# Shaping a nanobody against a flavin reductase-like protein

The target is the flavin reductase like domain-containing protein of Candidatus Woesearchaeota.

Target sequence: MSVVLTCRGNLKVFGVDKEKDLAVVVDFHSFASRNPLQYAVFLKKFSSAVDIIRNSNCFAINFAYIKGLPEEFDEFEKTECEKLDCPRLKGSDSWLECEVKHELDLGDYVLFVGSVLFES

Starting nanobody, numbered sequentially along the chain: EVQLVESGGGLVQAGGSLRLSCVASGIDISKHAMAWYRQPPGNERDWVATIGRRGTKYADSVKGRFTVSRDNAKNTLYLQMNSLEPEDTATYYCWDVKNEIWGQGTLVTVSS

Computed backbone of the complex, before any changes:
Amino acid sequence: MSVVLTCRGNLKVFGVDKEKDLAVVVDFHSFASRNPLQYAVFLKKFSSAVDIIRNSNCFAINFAYIKGLPEEFDEFEKTECEKLDCPRLKGSDSWLECEVKHELDLGDYVLFVGSVLFES
Amino acid sequence: EVQLVESGGGLVQAGGSLRLSCVASGIDISKHAMAWYRQPPGNERDWVATIGRRGTKYADSVKGRFTVSRDNAKNTLYLQMNSLEPEDTATYYCWDVKNEIWGQGTLVTVSS
């Protein structure tokens, strides 16, 4: 089973905002609270996902039985989250939709803790 | 500074319609997701609808009756509420997901 973060937001490319959908395989993650339900993910600090999430303030966590995924990819079979303006993996059986509540720079990782607004 | 100001609430009979407005300043609402939430008396805030770049999404309880739209020239978000029911009674808030900003809310009361 893979845990894949998906996000959508603007990145500036040569001064022009471009919308980007991005998926990142997450090595370090956990539920952070049961009440209220919160989820923690650690992303490499130079990942474009960090910039995207700072722009959008939201992300989805996909629990998928997909093998051979690259660490980060921008082309994938996708569908829409139920509540958030955010993609999710089309082949995922379960996912969480999160709004960022906390962000902490941890050296080579950035921690995002999200409030779970939707649990499939 | 980002500010959101809701208006258009009031008292309406069941079956009636209202249009709520949310005037934004300090942000460009065309650039990111906006949402409507509502807080029924004595209850927690409930998600109503989200408008983003890929269209709008609605809670099941309002689907087919409520429509979100925006006027980018006026930097204003709208919630058209049709076929109102007493269960729609709540304070309605617009929400800026990126900046985590709520408006002050506008009260909608639906009488039977």

All structures and binding outcomes here are computed predictions, not measurements.

## CDR3 and the start of CDR2

Problem: Step 1 makes the binder substitutions G52→N and W95→K. G52 grazes target D85, and W95 hydrogen-bonds to target E99. True or false: the variant is predicted to bind less tightly than the parent sequence, the best design so far.

Solution: True, it is predicted to bind less tightly, so the starting design remains the parent. No reliable bound arrangement emerges. Lysine may be a poor stand-in for the broad tryptophan ring, or asparagine may crowd the glycine's site.

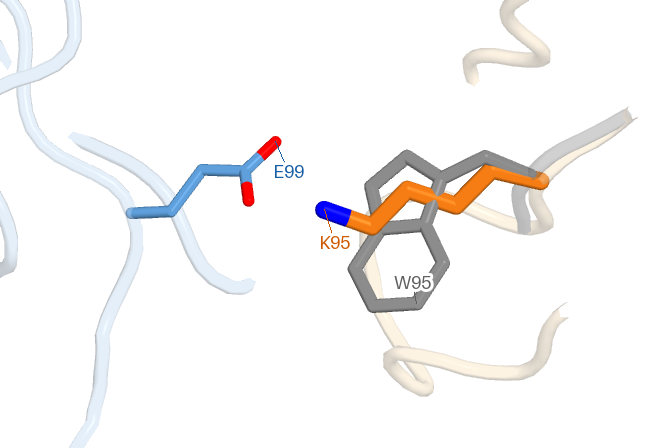
W95→K is overlaid on the parent's pose near target E99, with the old side chain gray, the new one orange and the target blue. Only one of the repeated predictions is pictured each time, with dashes for its possible hydrogen bonds; a bond that most other predictions lack is treated as absent in the text.

Problem: Step 2 pairs V97→S with E100→R in CDR3. Both original residues hydrogen-bond to target N57, V97 through its backbone, and V97 also rests against target E99. How would you characterise the outcome?

Solution: Predicted binding improves, and both substitutions are kept. S97 retains the backbone bond, while R100 bonds to target N57 and the backbone of target V100 and K101. Elsewhere, binder K31 gains a backbone bond to target N10. Arginine's reach and hydrogen-bond donors plausibly suit this strand, although the credit cannot be divided between the substitutions.

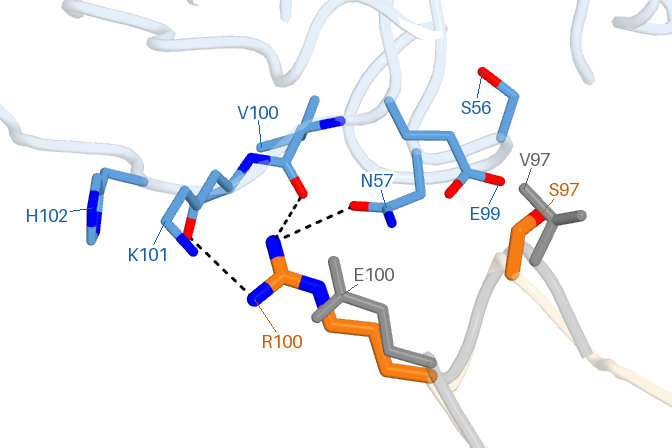
V97→S and E100→R appear with target N57, E99, V100 and K101.

Problem: Step 3 tries S97→T and R100→K. Both parent residues bond to target N57, and R100 also reaches the backbone of target V100 and K101. Could the pair give a tighter hold?

Solution: No, the modelled hold stays similar, and the parent sequence stands. T97 adds a hydrogen bond to target E99, while K100 keeps only the bond to target V100. The gain and losses may offset each other.

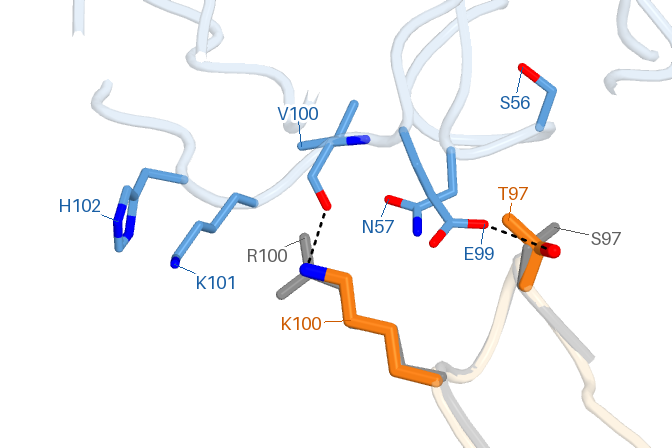
S97→T and R100→K are shown beside target N57, E99, V100 and K101.

Problem: Step 4 combines T50→R and R100→S. Binder T50 hydrogen-bonds to the backbone of target K83, and R100 links target N57, V100 and K101. What consequence do you predict for engagement?

Solution: Engagement is expected to be much weaker, and the pair is dropped. The variant has no convincing placement. Arginine may be too bulky at 50 or serine too short at 100, but this step cannot distinguish the two.

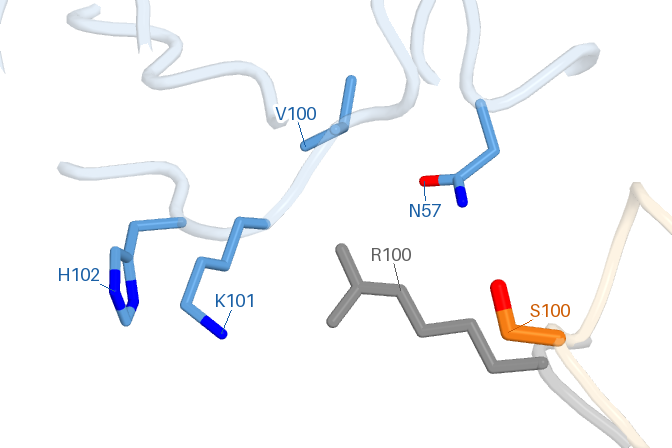
R100→S is overlaid on the parent's pose by target N57, V100 and K101.

Problem: Step 5 makes R53→K in CDR2, where arginine hydrogen-bonds to target N10 and lies against target E19. Can you tell whether this affects binding?

Solution: It seems to: predicted binding weakens greatly, so R53 stays. No dependable complex is found. Since lysine preserves the charge, the position probably relies on arginine's length or its flat, hydrogen-bonding guanidinium group.

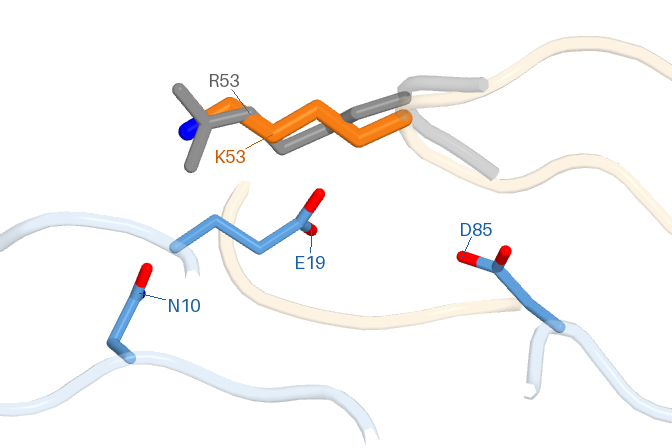
R53→K appears with target N10, E19 and D85.

Problem: Step 6 makes R100→S alone, replacing the side chain that bonds to target N57, V100 and K101. Would you judge this a better or a worse binder?

Solution: A much worse binder is predicted, and R100 is retained. The binding position becomes uncertain, probably because serine cannot reach the target strand. This substitution could account for step 4 by itself, leaving the effect of T50→R unknown.

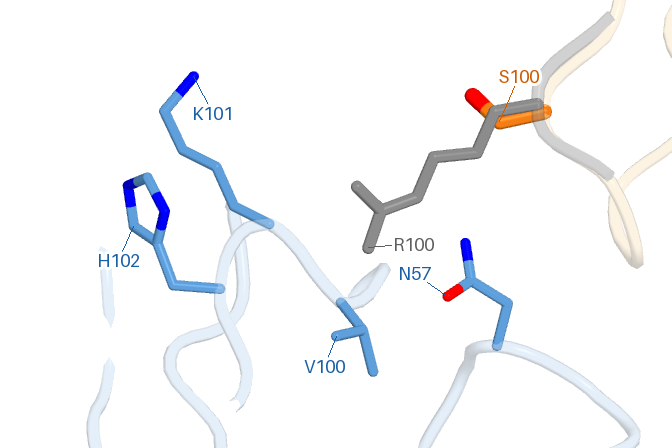
R100→S is superimposed on the parent's pose near target N57, V100, K101 and H102.

## CDR2 and the surface around target E19 and E80

Problem: Step 7 introduces G55→R, where the binder's glycine has no lasting contact with the target. True or false: the variant is predicted to bind less tightly than the parent sequence.

Solution: False; it is predicted to bind far more tightly and becomes the parent. R55 forms salt bridges with target E19, E80 and D85, and lies against target R8, which binder R54 no longer touches. Binder K31 also gains a salt bridge to target D17. Placing a cation in the acidic cluster apparently outweighs any repulsion from R8.

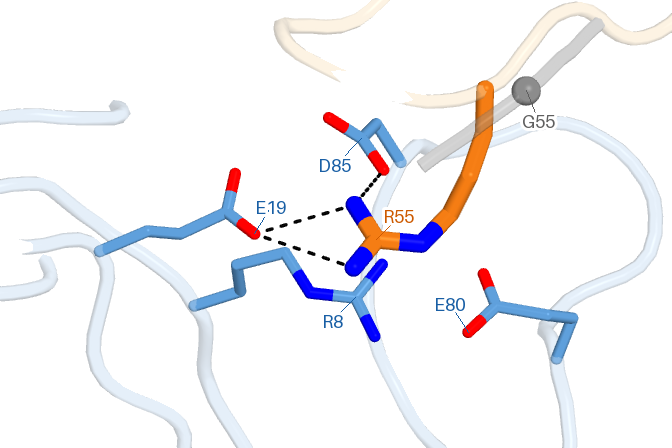
G55→R is shown among target R8, E19, E80 and D85.

Problem: Step 8 makes R53→I, replacing the binder arginine that hydrogen-bonds to target N10. How would you describe the outcome?

Solution: Computed binding is severely impaired, and the parent sequence is unchanged. The variant cannot be placed reliably. Isoleucine's short, nonpolar side chain offers no hydrogen bond, and together with the lysine result this suggests a specific need for arginine.

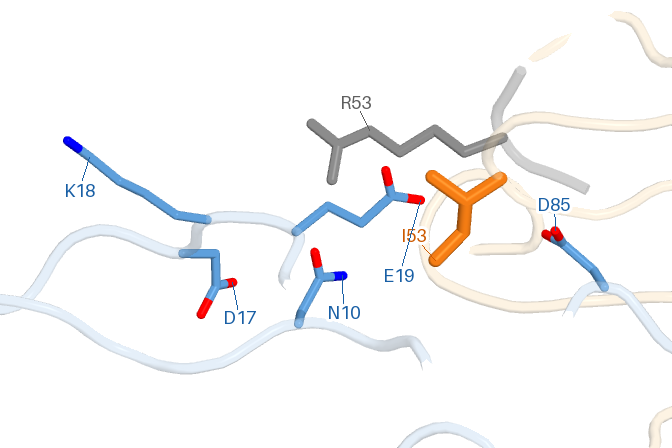
R53→I is drawn with target N10, D17, E19 and D85.

Problem: Step 9 tries R55→A, at the binder residue that pairs with target E19, E80 and D85. Could this tighten the hold?

Solution: No, the predicted hold is far looser, so R55 stays. Alanine only brushes target E80, and the salt bridges from this position vanish. Binder R54 returns to the side of the like-charged target R8. The lost charge pairing is the likeliest cause.

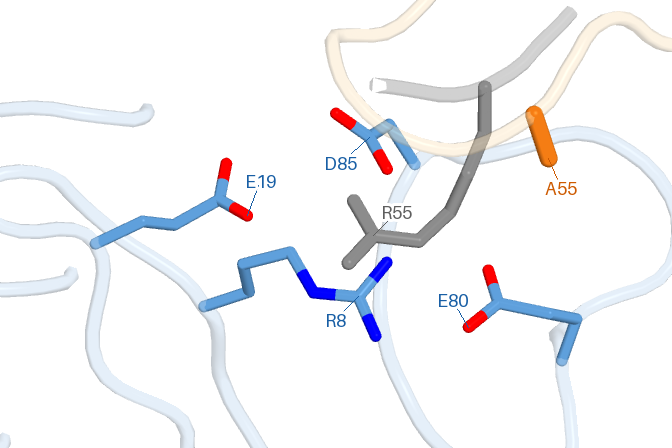
R55→A appears beside target R8, E19, E80 and D85.

Problem: Step 10 makes K57→R. The binder's lysine forms a salt bridge with target E80 and hydrogen-bonds to the backbone of target C81 and L84. What do you expect for engagement?

Solution: Much weaker engagement is predicted, and K57 is kept. No well-defined complex results. Lysine's compact ammonium tip may fit among the backbone carbonyls in a way that arginine's wider group cannot.

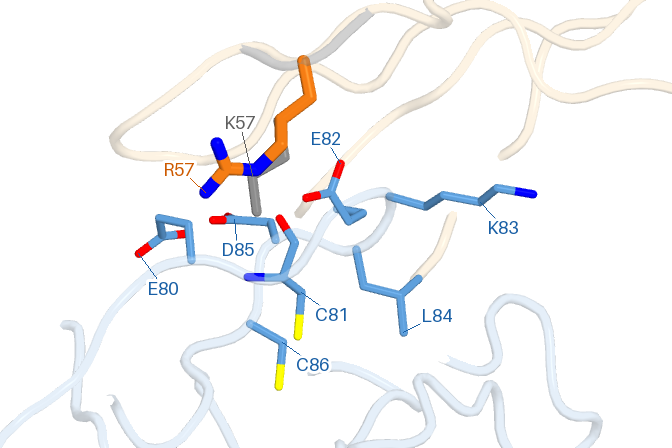
K57→R is overlaid on the parent's pose by target E80, C81 and L84.

## CDR1 together with CDR2

Problem: Step 11 combines K31→R and K57→R. Binder K31 has a backbone bond to target N10 and a salt bridge to target D17, while K57 holds target E80, C81 and L84. Does the pair affect binding?

Solution: It seems to: modelled binding weakens sharply, and neither substitution is adopted. There is again no trustworthy placement. K57→R did the same alone, so little can be learned about arginine at 31.

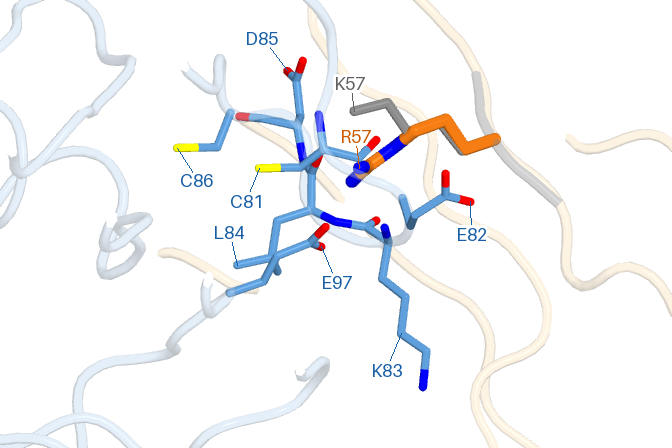
K57→R is superimposed on the parent's pose near target C81, L84 and D85.

Problem: Step 12 makes K31→H and A33→V in CDR1. K31 contacts target N10 and D17, and A33 just reaches target D85. Do you assess the result as a better or a worse binder?

Solution: A far worse binder is predicted, so the parent sequence stands. H31 only grazes target N10, V33 gains no real contact with target D85, and binder W95 stops resting against target E99. The branched valine might disturb how the loops sit, but either substitution could be responsible.

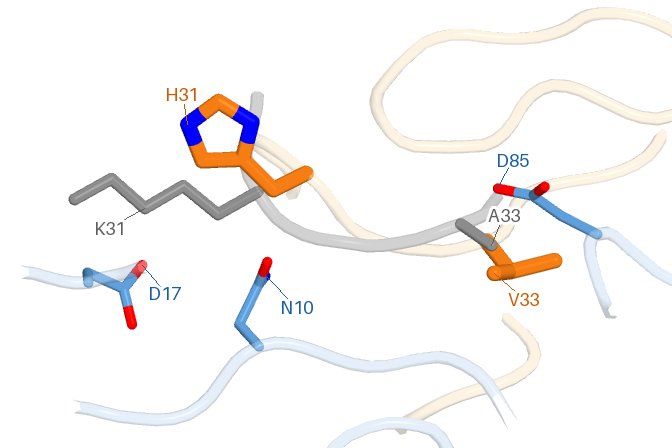
K31→H and A33→V are shown with target N10, D17 and D85.

Problem: Step 13 pairs K31→H with R54→K. Binder K31 contacts target N10 and D17, and R54 forms a salt bridge with target E19. True or false: this variant is expected to bind less tightly than the parent sequence.

Solution: False; it is expected to bind more tightly, and both substitutions go forward. H31 keeps the backbone bond to target N10 without the D17 salt bridge, and K54 still pairs with target E19. These contacts do not explain the gain, and neither substitution is tested alone. Histidine's acceptance here does shift suspicion for step 12 toward A33→V.

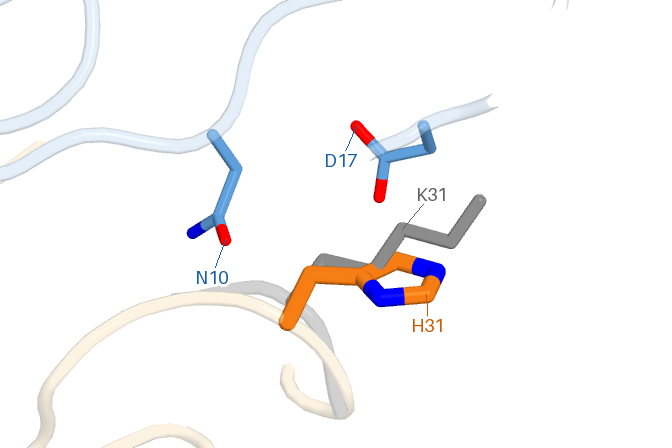
K31→H appears next to target N10 and D17.

## CDR2 beside target K83 and E19

Problem: Step 14 makes T50→E, where the binder's threonine hydrogen-bonds to the backbone of target K83. How would you characterise the effect?

Solution: Predicted binding is greatly impaired, and T50 remains. No clear binding mode appears. Glutamate is longer, lacks threonine's hydroxyl donor and brings negative charge toward the loop bearing target D85, any of which could matter.

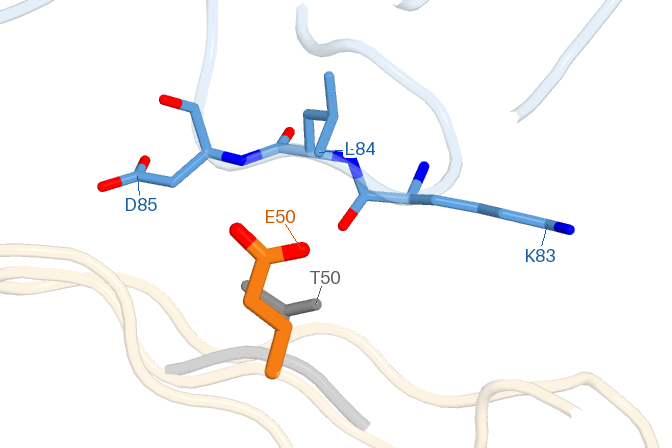
T50→E is overlaid on the parent's pose beside target K83, L84 and D85.

Problem: Step 15 tries K54→N, at the binder lysine paired with target E19. Could asparagine give a firmer hold?

Solution: No, the computed hold is looser, so K54 is retained. N54 loses the salt bridge and scarcely meets target E19. Both arginine and lysine make that bridge, which suggests that the position favors a long, positive side chain.

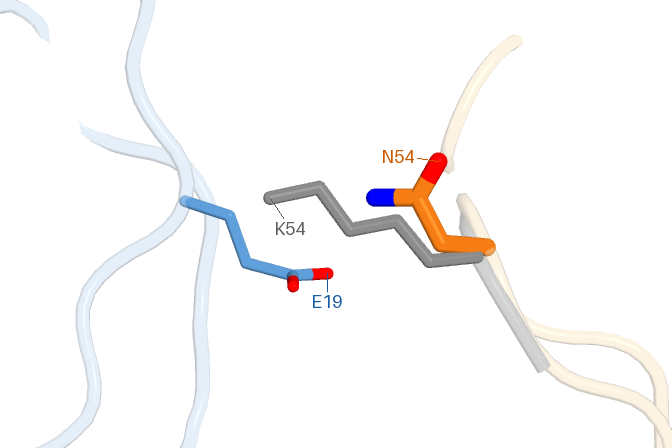
K54→N is drawn with target E19.

## The surface around target N55 and N57

Problem: Step 16 makes K98→V in CDR3, where lysine leans against target N55. What do you predict for engagement?

Solution: Predicted engagement hardly changes, and the parent sequence keeps K98. V98 trades the N55 contact for a backbone hydrogen bond to target N57. Lysine's charge therefore seems to contribute little here.

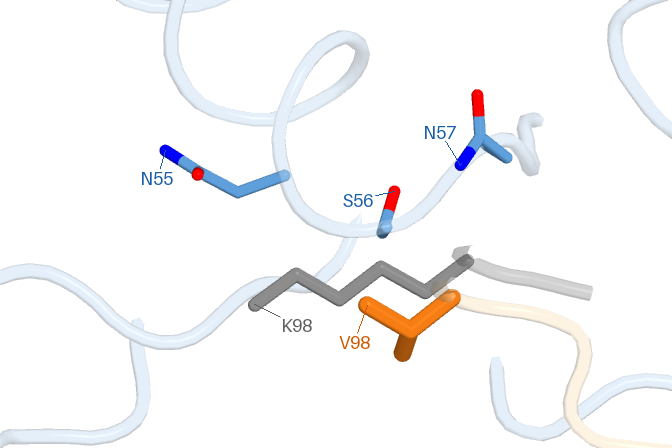
K98→V appears with target N55, S56 and N57.

Problem: Step 17 combines T50→Q and K98→T. Binder T50 bonds to the backbone of target K83, and K98 touches target N55. Can you say whether binding is affected?

Solution: It appears so: predicted binding weakens greatly, and the pair is discarded. The variant has no reliable position on the target. Because 98 tolerates valine and every variant with a longer residue at 50 fares badly, T50→Q is the likelier cause, though it is not isolated.

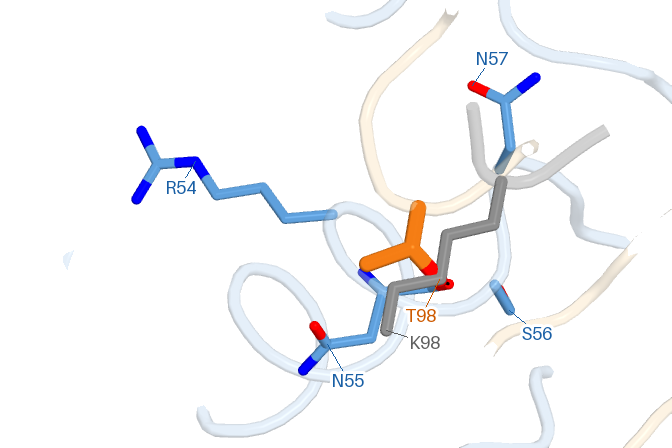
K98→T is shown near target N55, S56 and N57.

Problem: Step 18 makes S97→D, where the binder's backbone hydrogen-bonds to target N57. Would you expect a better or a worse binder?

Solution: The prediction is a much worse binder, so S97 stays. The backbone bond survives, but D97 presses against the negatively charged target E99, and binder R53 loses a salt bridge to target D17. Charge repulsion is the probable reason, since neutral valine, serine and threonine are all accommodated here.

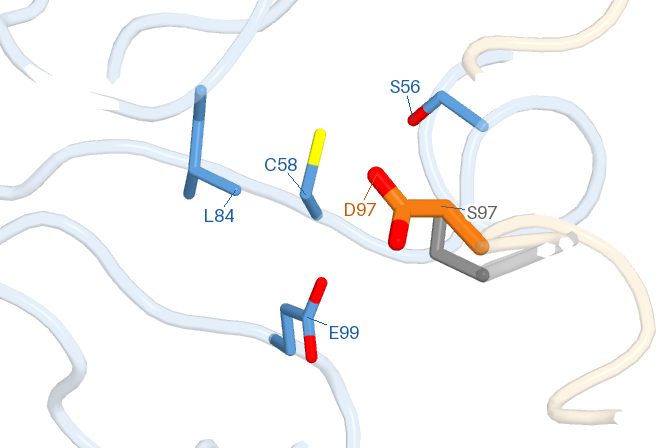
S97→D is drawn with target S56, C58, L84 and E99.

## CDR2 beside target R8

Problem: Step 19 makes R55→G. The binder's arginine lies against target R8 and pairs with target E19, E80 and D85. True or false: the variant is modelled as binding less tightly than the parent sequence.

Solution: True, its modelled binding is far weaker, and R55 is kept. Glycine makes no sustained contact. Binder R53 shifts from target D17 toward E19 and D85, and binder H31 loses its bond to target N10. As with alanine, the neighbouring residues apparently cannot replace the missing salt bridges.

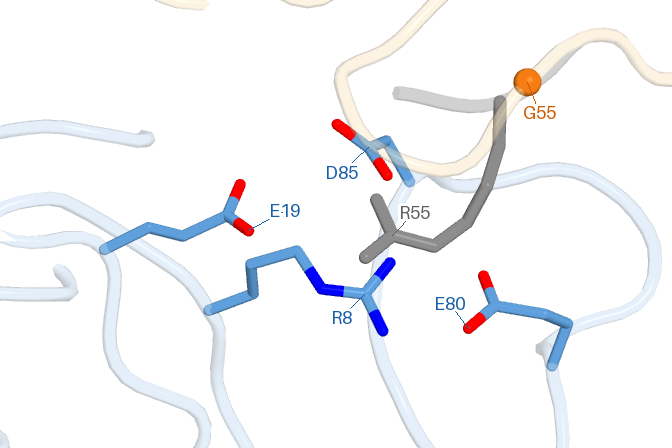
R55→G appears among target R8, E19, E80 and D85.

## The whole interface

The best design is the one from step 13, carrying K31→H, R54→K, G55→R, V97→S and E100→R. It is predicted to bind far better than the starting nanobody, and its interface is modelled with confidence.

Final sequence: EVQLVESGGGLVQAGGSLRLSCVASGIDISHHAMAWYRQPPGNERDWVATIGRKRTKYADSVKGRFTVSRDNAKNTLYLQMNSLEPEDTATYYCWDSKNRIWGQGTLVTVSS

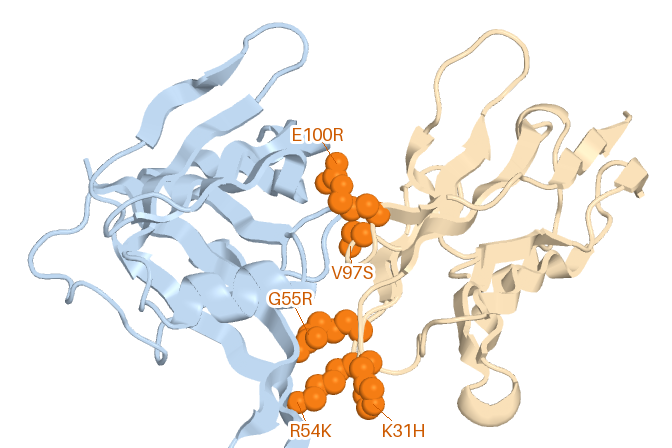
The final complex shows the target in pale blue and the binder in pale orange, with side chains that differ from the start as orange spheres.

Against this target, the predictions favor a positively charged CDR2 with particular side-chain shapes. The clearest gain comes from arginine at binder position 55, which meets target E19, E80 and D85. Position 53 favors arginine for target N10 and D17, position 57 favors lysine for target E80 and the nearby backbone, and position 54 can pair either residue with target E19. Binder T50 and the unvaried framework residue W47 hold target K83, while H31 bonds to target N10 through its backbone.

In CDR3, the predictions favor a long hydrogen-bond donor at 100 to reach the backbone of target V100, and a small neutral residue at 97. Binder W95 contacts target E99 and seems worth keeping, while position 98 accepts lysine or valine.

The predictions argue against shrinking binder positions 54, 55 or 100, lengthening 50, or placing an acid at 97. G52→N, W95→K and A33→V are suspect, though each is seen only in a pair. Arginine and lysine should not be treated as interchangeable: at 53 and 57, a swap that preserves the charge still greatly weakens predicted binding.